# Design review: a nanobody against a Streptomyces resolvase/invertase-type recombinase

The target was a resolvase/invertase-type recombinase catalytic domain-containing protein from Streptomyces.

Target sequence: MILEPLTEQRHVTGPLVFGYLRLVRVSRARQLALTMAISDYCRRHELTLAGVYMERCSSTPYAFVGMLDALTATRSYGVVLPTPSHLGPKAIAAERRSQLTETGAHLLLIRGEQTAPPGEGAPSLAAGGTER

Starting nanobody, numbered sequentially along the chain: QLQLVESGGGLVQPGGSLRLSCEASGFTFELYAMYWYRQAPGKQRELVAFILSTGFTRYADSVKGRFTISRDNAKNTVYLQMNSLRPEDTAIYYCVTFDELDANDPDYWGKGTPVTVSS

Predicted complex (target, then binder):
């Protein structure tokens, strides 16, 4: 898989992450804003953005499932979301947080409560950024 | 709570210029994308221009090169500089916003400011 993390060398790329966006009935202007926000976040926090999964179907979460598979296959550091609202409605979001927890990956939020991955002592951003 | 107040509309001759302003309150302005839409009599609302929180801009083909959107985050204000105005630019102009990061927030609309381009 082309998404395997780089873990060696003095010139080290930052931790590997994916982005995830819920774009169900979202305008192109809104999509552009969200995509730029993820890219800017990763740049500021020195994270390696491997790709962004975009969920466009409300009934079948193909992108979310594909993203979970990618996280597992690459043992990626985490996934970046702009806000928790991208996980969907409250009940669905709780299930999706549980699925992310099972991968061991960090859930990184551009805006929202800072949370550590399961089993971590404190929020961990590879770049050490302090931005919201 | 969230408010958008447009101003600067009026009557202008073809070829003239106007500068619209939209003053915003009730949200963290610098995190929001800002839009101008317009609605001519008997027509559907159409996007005129937008500016993202990063300053990135896009324009409708019909206004490209004549209109310039800008924002001043210190004043919580977005502007639309309209040059080389034509009669077909006659419309009510609306300021619109949404939370740039959220998947679900609705669009918020101002009351509009009328612009008439007439000889």
């Amino acid at each position: 898989m082309i998404l395997e993390p780089l873990t060696e060398q003095r010139h080290v790329t930052g931790p590997l992450v994916f982005g995830y966006l819920r774009l169900v009935r979202v305008s192109r202007a809104r999509q552009l804003a969200l995509t730029m926000a993820i890219s800017d976040y990763c740049r500021r926090h020195e994270l390696t953005l491997a790709g962004v999964y975009m969920e466009r179907c409300s009934s079948t979460p193909y992108a979310f499932v594909g993203m979970l598979d990618a996280l597992t296959a690459t043992r990626s550091y985490g996934v970046v979301l702009p806000t928790p609202s991208h996980l969907g409605p409250k009940a669905i979001a709780a299930e999706r947080r549980s699925q992310l927890t099972e991968t061991g990956a960090h859930l990184l939020l551009i805006r929202g409560e800072q949370t550590a991955p399961p089993g971590e002592g404190a929020p961990s951003l590879a770049a050490g950024g302090t931005e919201r | 709570q969230l408010q958008l107040v447009e101003s600067g509309g009026g009557l202008v001759q073809p070829g003239g210029s106007l500068r619209l302003s939209c003053e915003a309150s009730g949200f963290t302005f610098e995190l929001y994308a800002m839009y101008w839409y317009r609605q001519a009599p008997g027509k559907q609302r159409e996007l005129v221009a937008f500016i993202l929180s990063t300053g990135f801009t896009r324009y409708a083909d019909s206004v490209k090169g004549r209109f310039t959107i800008s924002r001043d985050n210190a004043k919580n204000t977005v502007y639309l500089q309209m040059n080389s105005l034509r009669p077909e630019d006659t419309a009510i102009y609306y300021c619109v916003t949404f939370d740039e990061l959220d998947a679900n927030d609705p669009d918020y609309w101002g009351k509009g400011t009328p612009v008439t381009v007439s000889s």

Nothing was measured in the lab: every structure was predicted, and every effect was judged from the modelled interface.

## Trial 1: L52W and D105E

When L52W and D105E were introduced, the predicted complex was weaker than that of the starting design. In the binder's CDR2, L52 had rested against A33 and M36 on a target helix, while D105 in CDR3 had made a backbone hydrogen bond to target R30. The variant could not be placed reliably on the target, so its contacts were unknown. Tryptophan may have been too bulky to lie against the helix, but the two mutations were not tested separately. The starting design was retained.

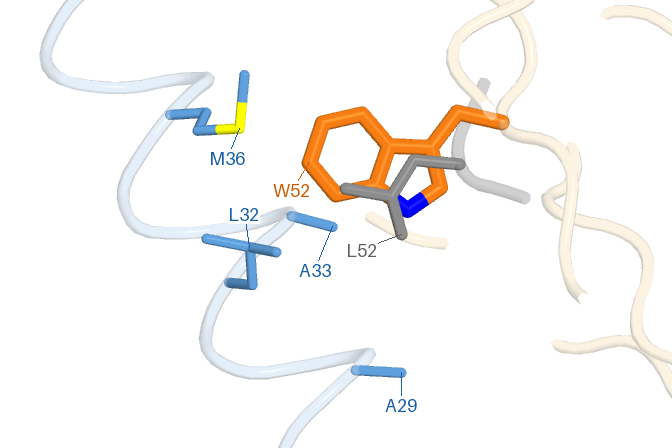
Binder mutation L52W beside target A29, L32, A33 and M36, with the old side chain in gray, the new one in orange and the target's residues in blue. Only one of the repeated predictions is pictured each time, with dashes for its possible hydrogen bonds; some don't hold up in repeat predictions, and the text doesn't count them.

## Trial 2: F56L and A103L

The predicted outcome of F56L and A103L was a less stable complex than the starting one. Binder F56 had covered target L32 and M36, and A103 had sat against target S85 and H86, with a backbone hydrogen bond to S85. Again no dependable pose emerged. Leucine might have crowded the close backbone approach at position 103 or fitted the helix less well at position 56. Neither mutation was kept.

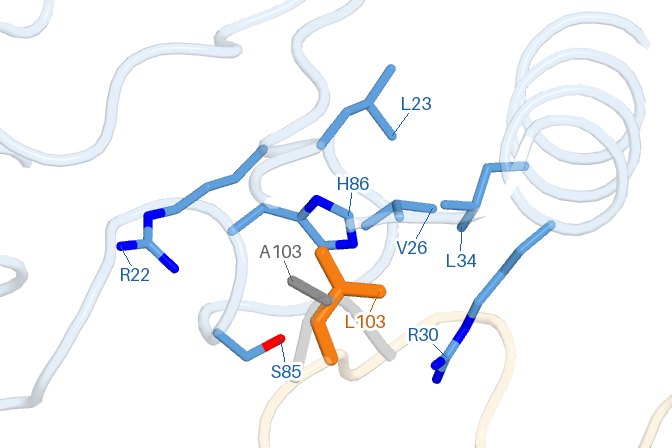
Binder mutation A103L among target residues including R22, R30, S85 and H86.

## Trial 3: F98N and D105E

With F98N and D105E, the binder was expected to bind much more tightly than the starting design. The contacts did not explain the gain: N98 lay against target R30 as the phenylalanine had, and E105 kept the backbone hydrogen bond to the same arginine. A small polar amide may have suited this charged neighborhood better than an aromatic ring, and glutamate offered a negative charge with longer reach. Neither could be credited alone, and both were carried forward in the best design so far.

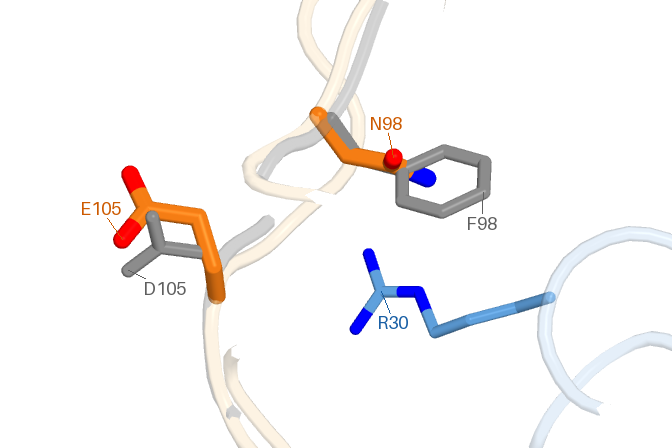
Binder mutations F98N and D105E around target R30.

## Trial 4: L52N and P106Y

Predicted binding, given L52N and P106Y, dropped far below that of the best design so far. Binder N52 lost the leucine's contacts with target A33 and M36, while position 106 had no lasting contact as either proline or tyrosine. Binder F56 also left target L32. Around target R30, N98 lost contact, D99 gained a backbone hydrogen bond and E105 exchanged one for packing.

Placing a polar amide over a nonpolar patch was a plausible cause, although removing proline could also have loosened CDR3. Both mutations were discarded.

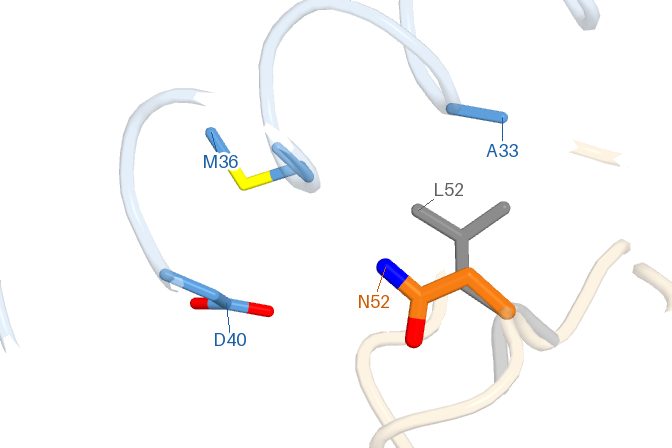
Binder mutation L52N near target A33, M36 and D40, with the old binder laid onto the new pose.

## Trial 5: L101F

When L101F was introduced, the modelled complex was much weaker than with the best design so far. Binder L101 had nestled against target P82 and R111 and made a backbone hydrogen bond to H86. Phenylalanine kept these contacts and also reached target A37 and I110, but the pose shifted. Binder L47 met target A29, and F50 replaced F56 against target L32.

As the only mutation, L101F accounted for the loss. The larger, rigid ring probably fitted only by displacing the binder, so touching more residues brought no benefit. Leucine was retained.

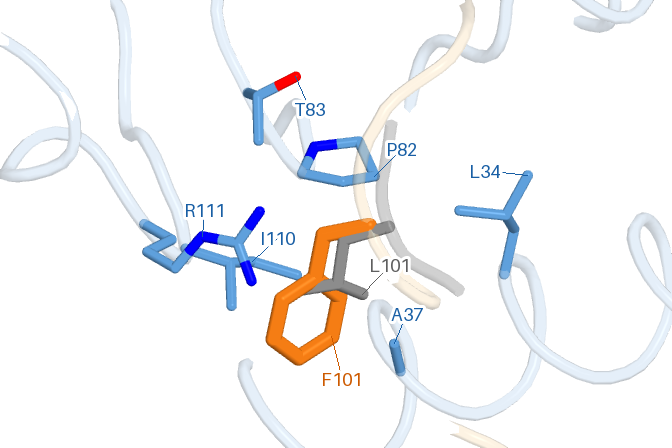
Binder mutation L101F among target L34, A37, P82, T83, I110 and R111.

## Trial 6: Y35V and D102L

The computed outcome of Y35V and D102L was a strong destabilization of the complex. In CDR1, Y35 had only grazed target A29 and R30, and the shorter valine made no persistent contact. Binder L102 kept the backbone hydrogen bond to target R30 but lost the aspartate's hydrogen bond to target S85, lying against T83 instead. The pose also moved. Either the loss of the tyrosine's bulk or a hydrophobic residue in a polar setting could have been responsible, and the best design so far was unchanged.

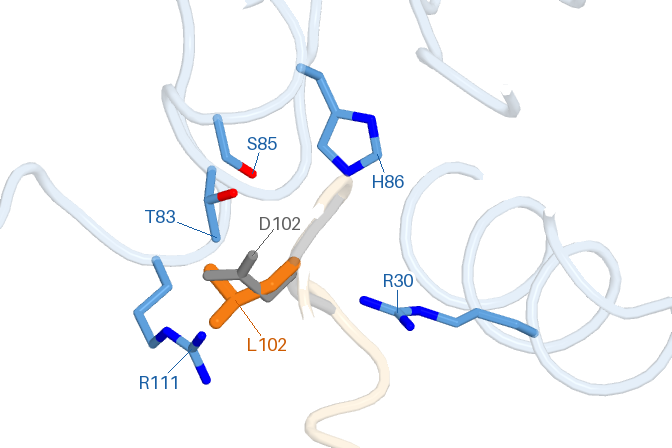
Binder mutation D102L near target R30, T83, S85, H86 and R111, with the old binder superimposed on the new pose.

## Trial 7: F56S and R58Y

With F56S and R58Y, the binder was expected to bind far more tightly than the best design so far. Binder S56 gave up the phenylalanine's contact with target L32, stayed against M36 and added a hydrogen bond to D40. Binder Y58 lay on target L32, as the arginine had. Nearby, F50 moved from target A29 to L32, Y35 gained target A33 and framework residue L47 gained target A29, while E105 lost its backbone bond to target R30.

The pair plausibly matched the helix better, with a small hydroxyl facing the acid and an aromatic ring replacing a charge beside the leucine. Their separate contributions were unknown, and both were carried forward with F98N and D105E.

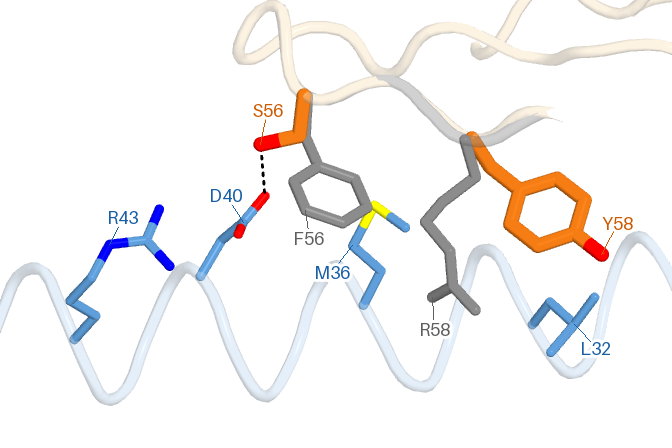
Binder mutations F56S and R58Y beside target L32, M36, D40 and R43, with the old binder laid onto the new pose.

## Trial 8: S56Y and E100R

Given S56Y and E100R, predicted binding fell steeply from that of the trial 7 design. Binder S56 had touched target M36 and bonded to D40, whereas E100 had only brushed target R30, L34 and A37. No reliable pose was available for comparison. Tyrosine probably could not place its hydroxyl where serine did, and an arginine at position 100 may have been repelled by target R30. Neither mutation was kept.

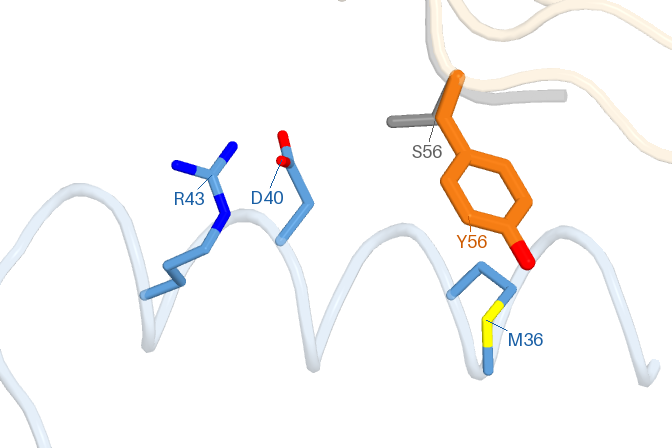
Binder mutation S56Y beside target M36, D40 and R43.

## Trial 9: D99Y and A103L

When D99Y and A103L were introduced, the predicted complex was much weaker. Binder Y99 kept the backbone hydrogen bond to target R30 but traded the salt bridge with target R111 for contact with P117. Binder L103 lost both the packing and the backbone bond at target S85, touching R22 and H86 in its new position.

New contacts from binder L31 and Y32 to target P118 and P117 did not compensate. The lost charge pair and the added bulk at position 103 were both credible causes. A103L had now appeared in two poorer variants, though never alone, and the trial 7 design remained the best so far.

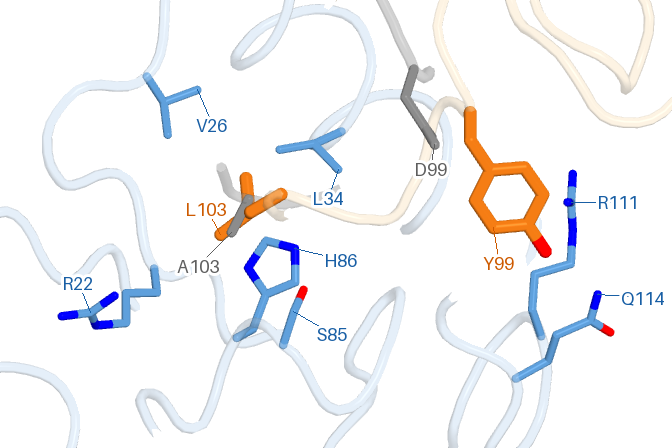
Binder mutations A103L and D99Y among target residues including R22, S85, H86 and R111.

## Trial 10: L101Y and D102S

The modelled outcome of L101Y and D102S was a less stable complex than with the best design so far. Binder Y101 kept the leucine's contacts with target P82, I110, R111 and H86 and, like phenylalanine earlier, reached A37. Binder S102 held the backbone bond to target R30 but not the hydrogen bond to S85. In CDR2, L52 lost target A37 and S56 lost target M36. The result fitted the idea that a ring at position 101 disturbed the seating on the helix, although D102S may have contributed. Both were dropped.

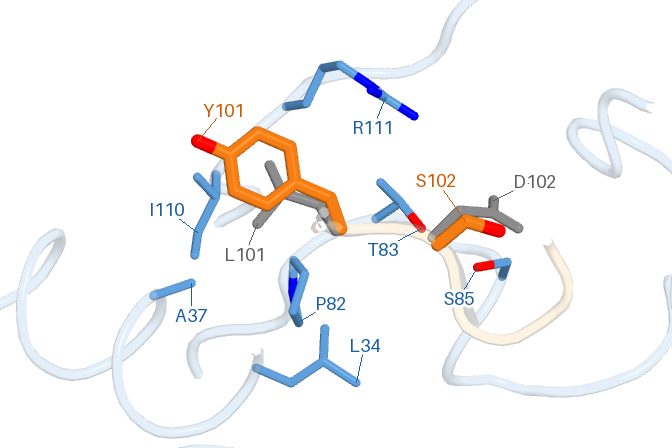
Binder mutations L101Y and D102S near target A37, P82, S85, I110 and R111, with the old binder overlaid on the new pose.

## Trial 11: S56I and D102G

With S56I and D102G, the binder was expected to bind less tightly. Binder I56 touched target D40 but had no hydroxyl to bond with it, and neighboring T54 lost its own hydrogen bond to that acid. Binder G102 preserved the backbone bond to target R30 while losing the bond to S85. Polar contacts thus disappeared at two sites, and glycine may also have made CDR3 more flexible. The best design so far stayed as it was.

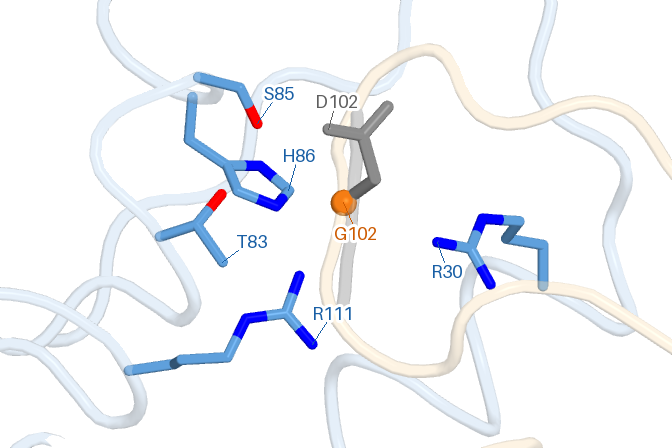
Binder mutation D102G near target R30, T83, S85, H86 and R111.

## Trial 12: Y58R and L101G

Computed binding, given Y58R and L101G, dropped sharply. The restored binder R58 still touched target L32. Binder G101 made backbone hydrogen bonds to target T83 and H86, but all the leucine's packing against target P82, I110 and R111 was gone. Emptying this largely nonpolar pocket was a likely cost, although Y58R also undid part of the favorable pair from trial 7. Neither mutation was carried forward.

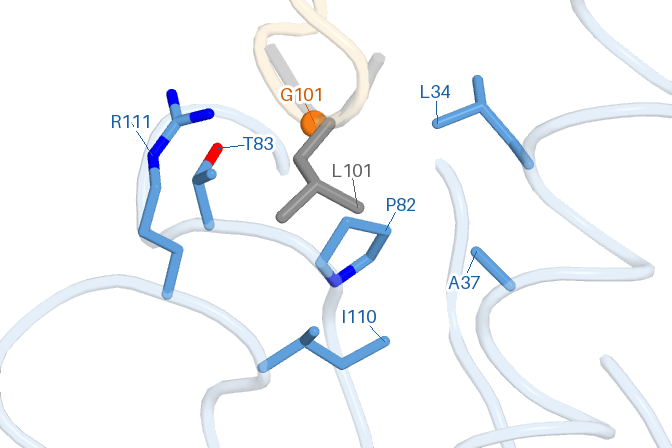
Binder mutation L101G among target L34, A37, P82, T83, I110 and R111.

## Trial 13: S56L and L101F

When S56L and L101F were introduced, the modelled complex was weaker than with the best design so far. As with isoleucine, binder L56 merely rested on target D40, and the hydrogen bonds from positions 54 and 56 were lost. Binder F101 kept the pocket contacts, adding target A37 and a backbone bond to T83, while Y35 lost target A33 and L52 lost target M36. L101F had already been unfavorable alone in an earlier design, so the share due to S56L was uncertain. Both were discarded.

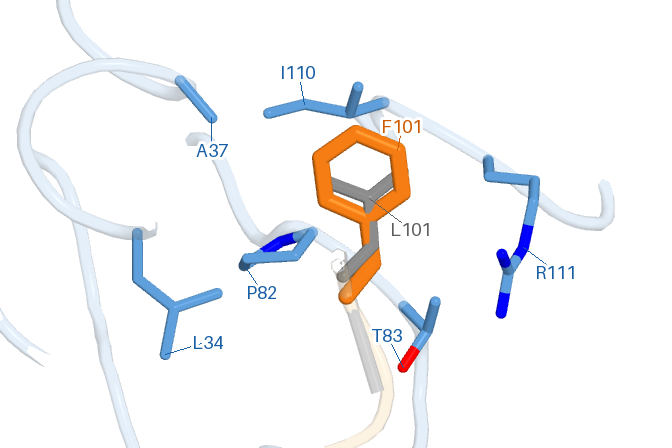
Binder mutation L101F beside target L34, A37, P82, T83, I110 and R111.

## Trial 14: E30S

The predicted outcome of E30S was a complex of about the same stability. This CDR1 position made no sustained contact with the target as either glutamate or serine, which probably explained why removing the charge mattered so little. The best design so far kept E30.

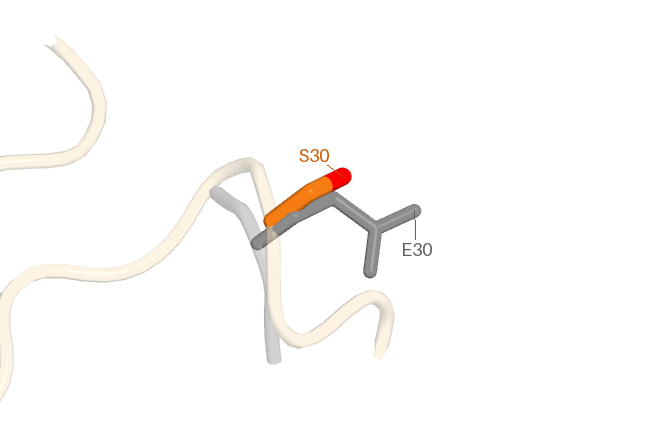
Binder mutation E30S, with no target residue close enough to be drawn.

## Trial 15: E100L

With E100L, the binder was expected to bind more tightly than the best design so far. Where glutamate had only skimmed target R30, L34 and A37, binder L100 settled against target A33 and L34 and made a backbone hydrogen bond to R30. Backbone bonds also formed from L101 to target T83 and from E105 to target R30, while the hydrogen bonds from N98 to target R30 and from D102 to target S85 were lost. Leucine probably suited this nonpolar stretch of helix better than a carboxylate, which is costly to take out of water. The mutation was kept.

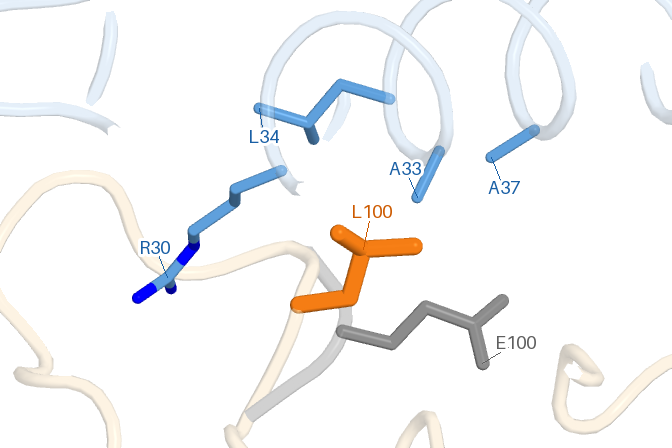
Binder mutation E100L beside target R30, A33, L34 and A37.

## The design with F56S, R58Y, F98N, E100L and D105E

The trial 15 variant was the best overall, with a confidently modelled interface and predicted binding far stronger than that of the starting design.

Final sequence: QLQLVESGGGLVQPGGSLRLSCEASGFTFELYAMYWYRQAPGKQRELVAFILSTGSTYYADSVKGRFTISRDNAKNTVYLQMNSLRPEDTAIYYCVTNDLLDANEPDYWGKGTPVTVSS

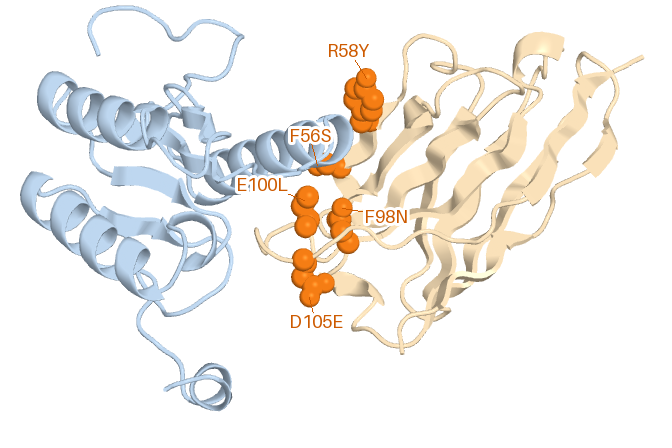
The whole final complex, with the target in pale blue, the binder in pale orange and the side chains that differ from the start as orange spheres.

## What the predictions favored

Along the target helix from A29 to A37, the predictions favored hydrophobic cover, supplied by binder Y35, L47, F50, L52, Y58 and L100. The benefit of leucine over glutamate at position 100 was seen in isolation. At target D40 the preference turned polar, with the small hydroxyl residues T54 and S56 providing hydrogen bonds.

In CDR3, the favored design surrounded target R30 with backbone hydrogen bonds from positions 99, 100, 102 and 105, packing from N98 and a salt bridge from D107. Binder D99 paired with target R111, L101 filled the pocket at target P82, I110 and R111, and the small A103 lay close to target S85 and H86. Every variant that replaced D102 fared worse, but each carried a second mutation and the final design lacked its bond to target S85, so that bond did not appear essential.

The clearest thing to avoid was an aromatic ring at binder position 101. On the less certain evidence of paired mutations, the predictions also disfavored glycine at 101, tryptophan or asparagine at 52, large hydrophobic or aromatic residues at 56, valine at 35, tyrosine at 99, arginine at 100 and leucine at 103. Overall, they favored leucine-sized side chains at 52, 100 and 101, small hydroxyls facing target D40, and acids beside target R30 and R111.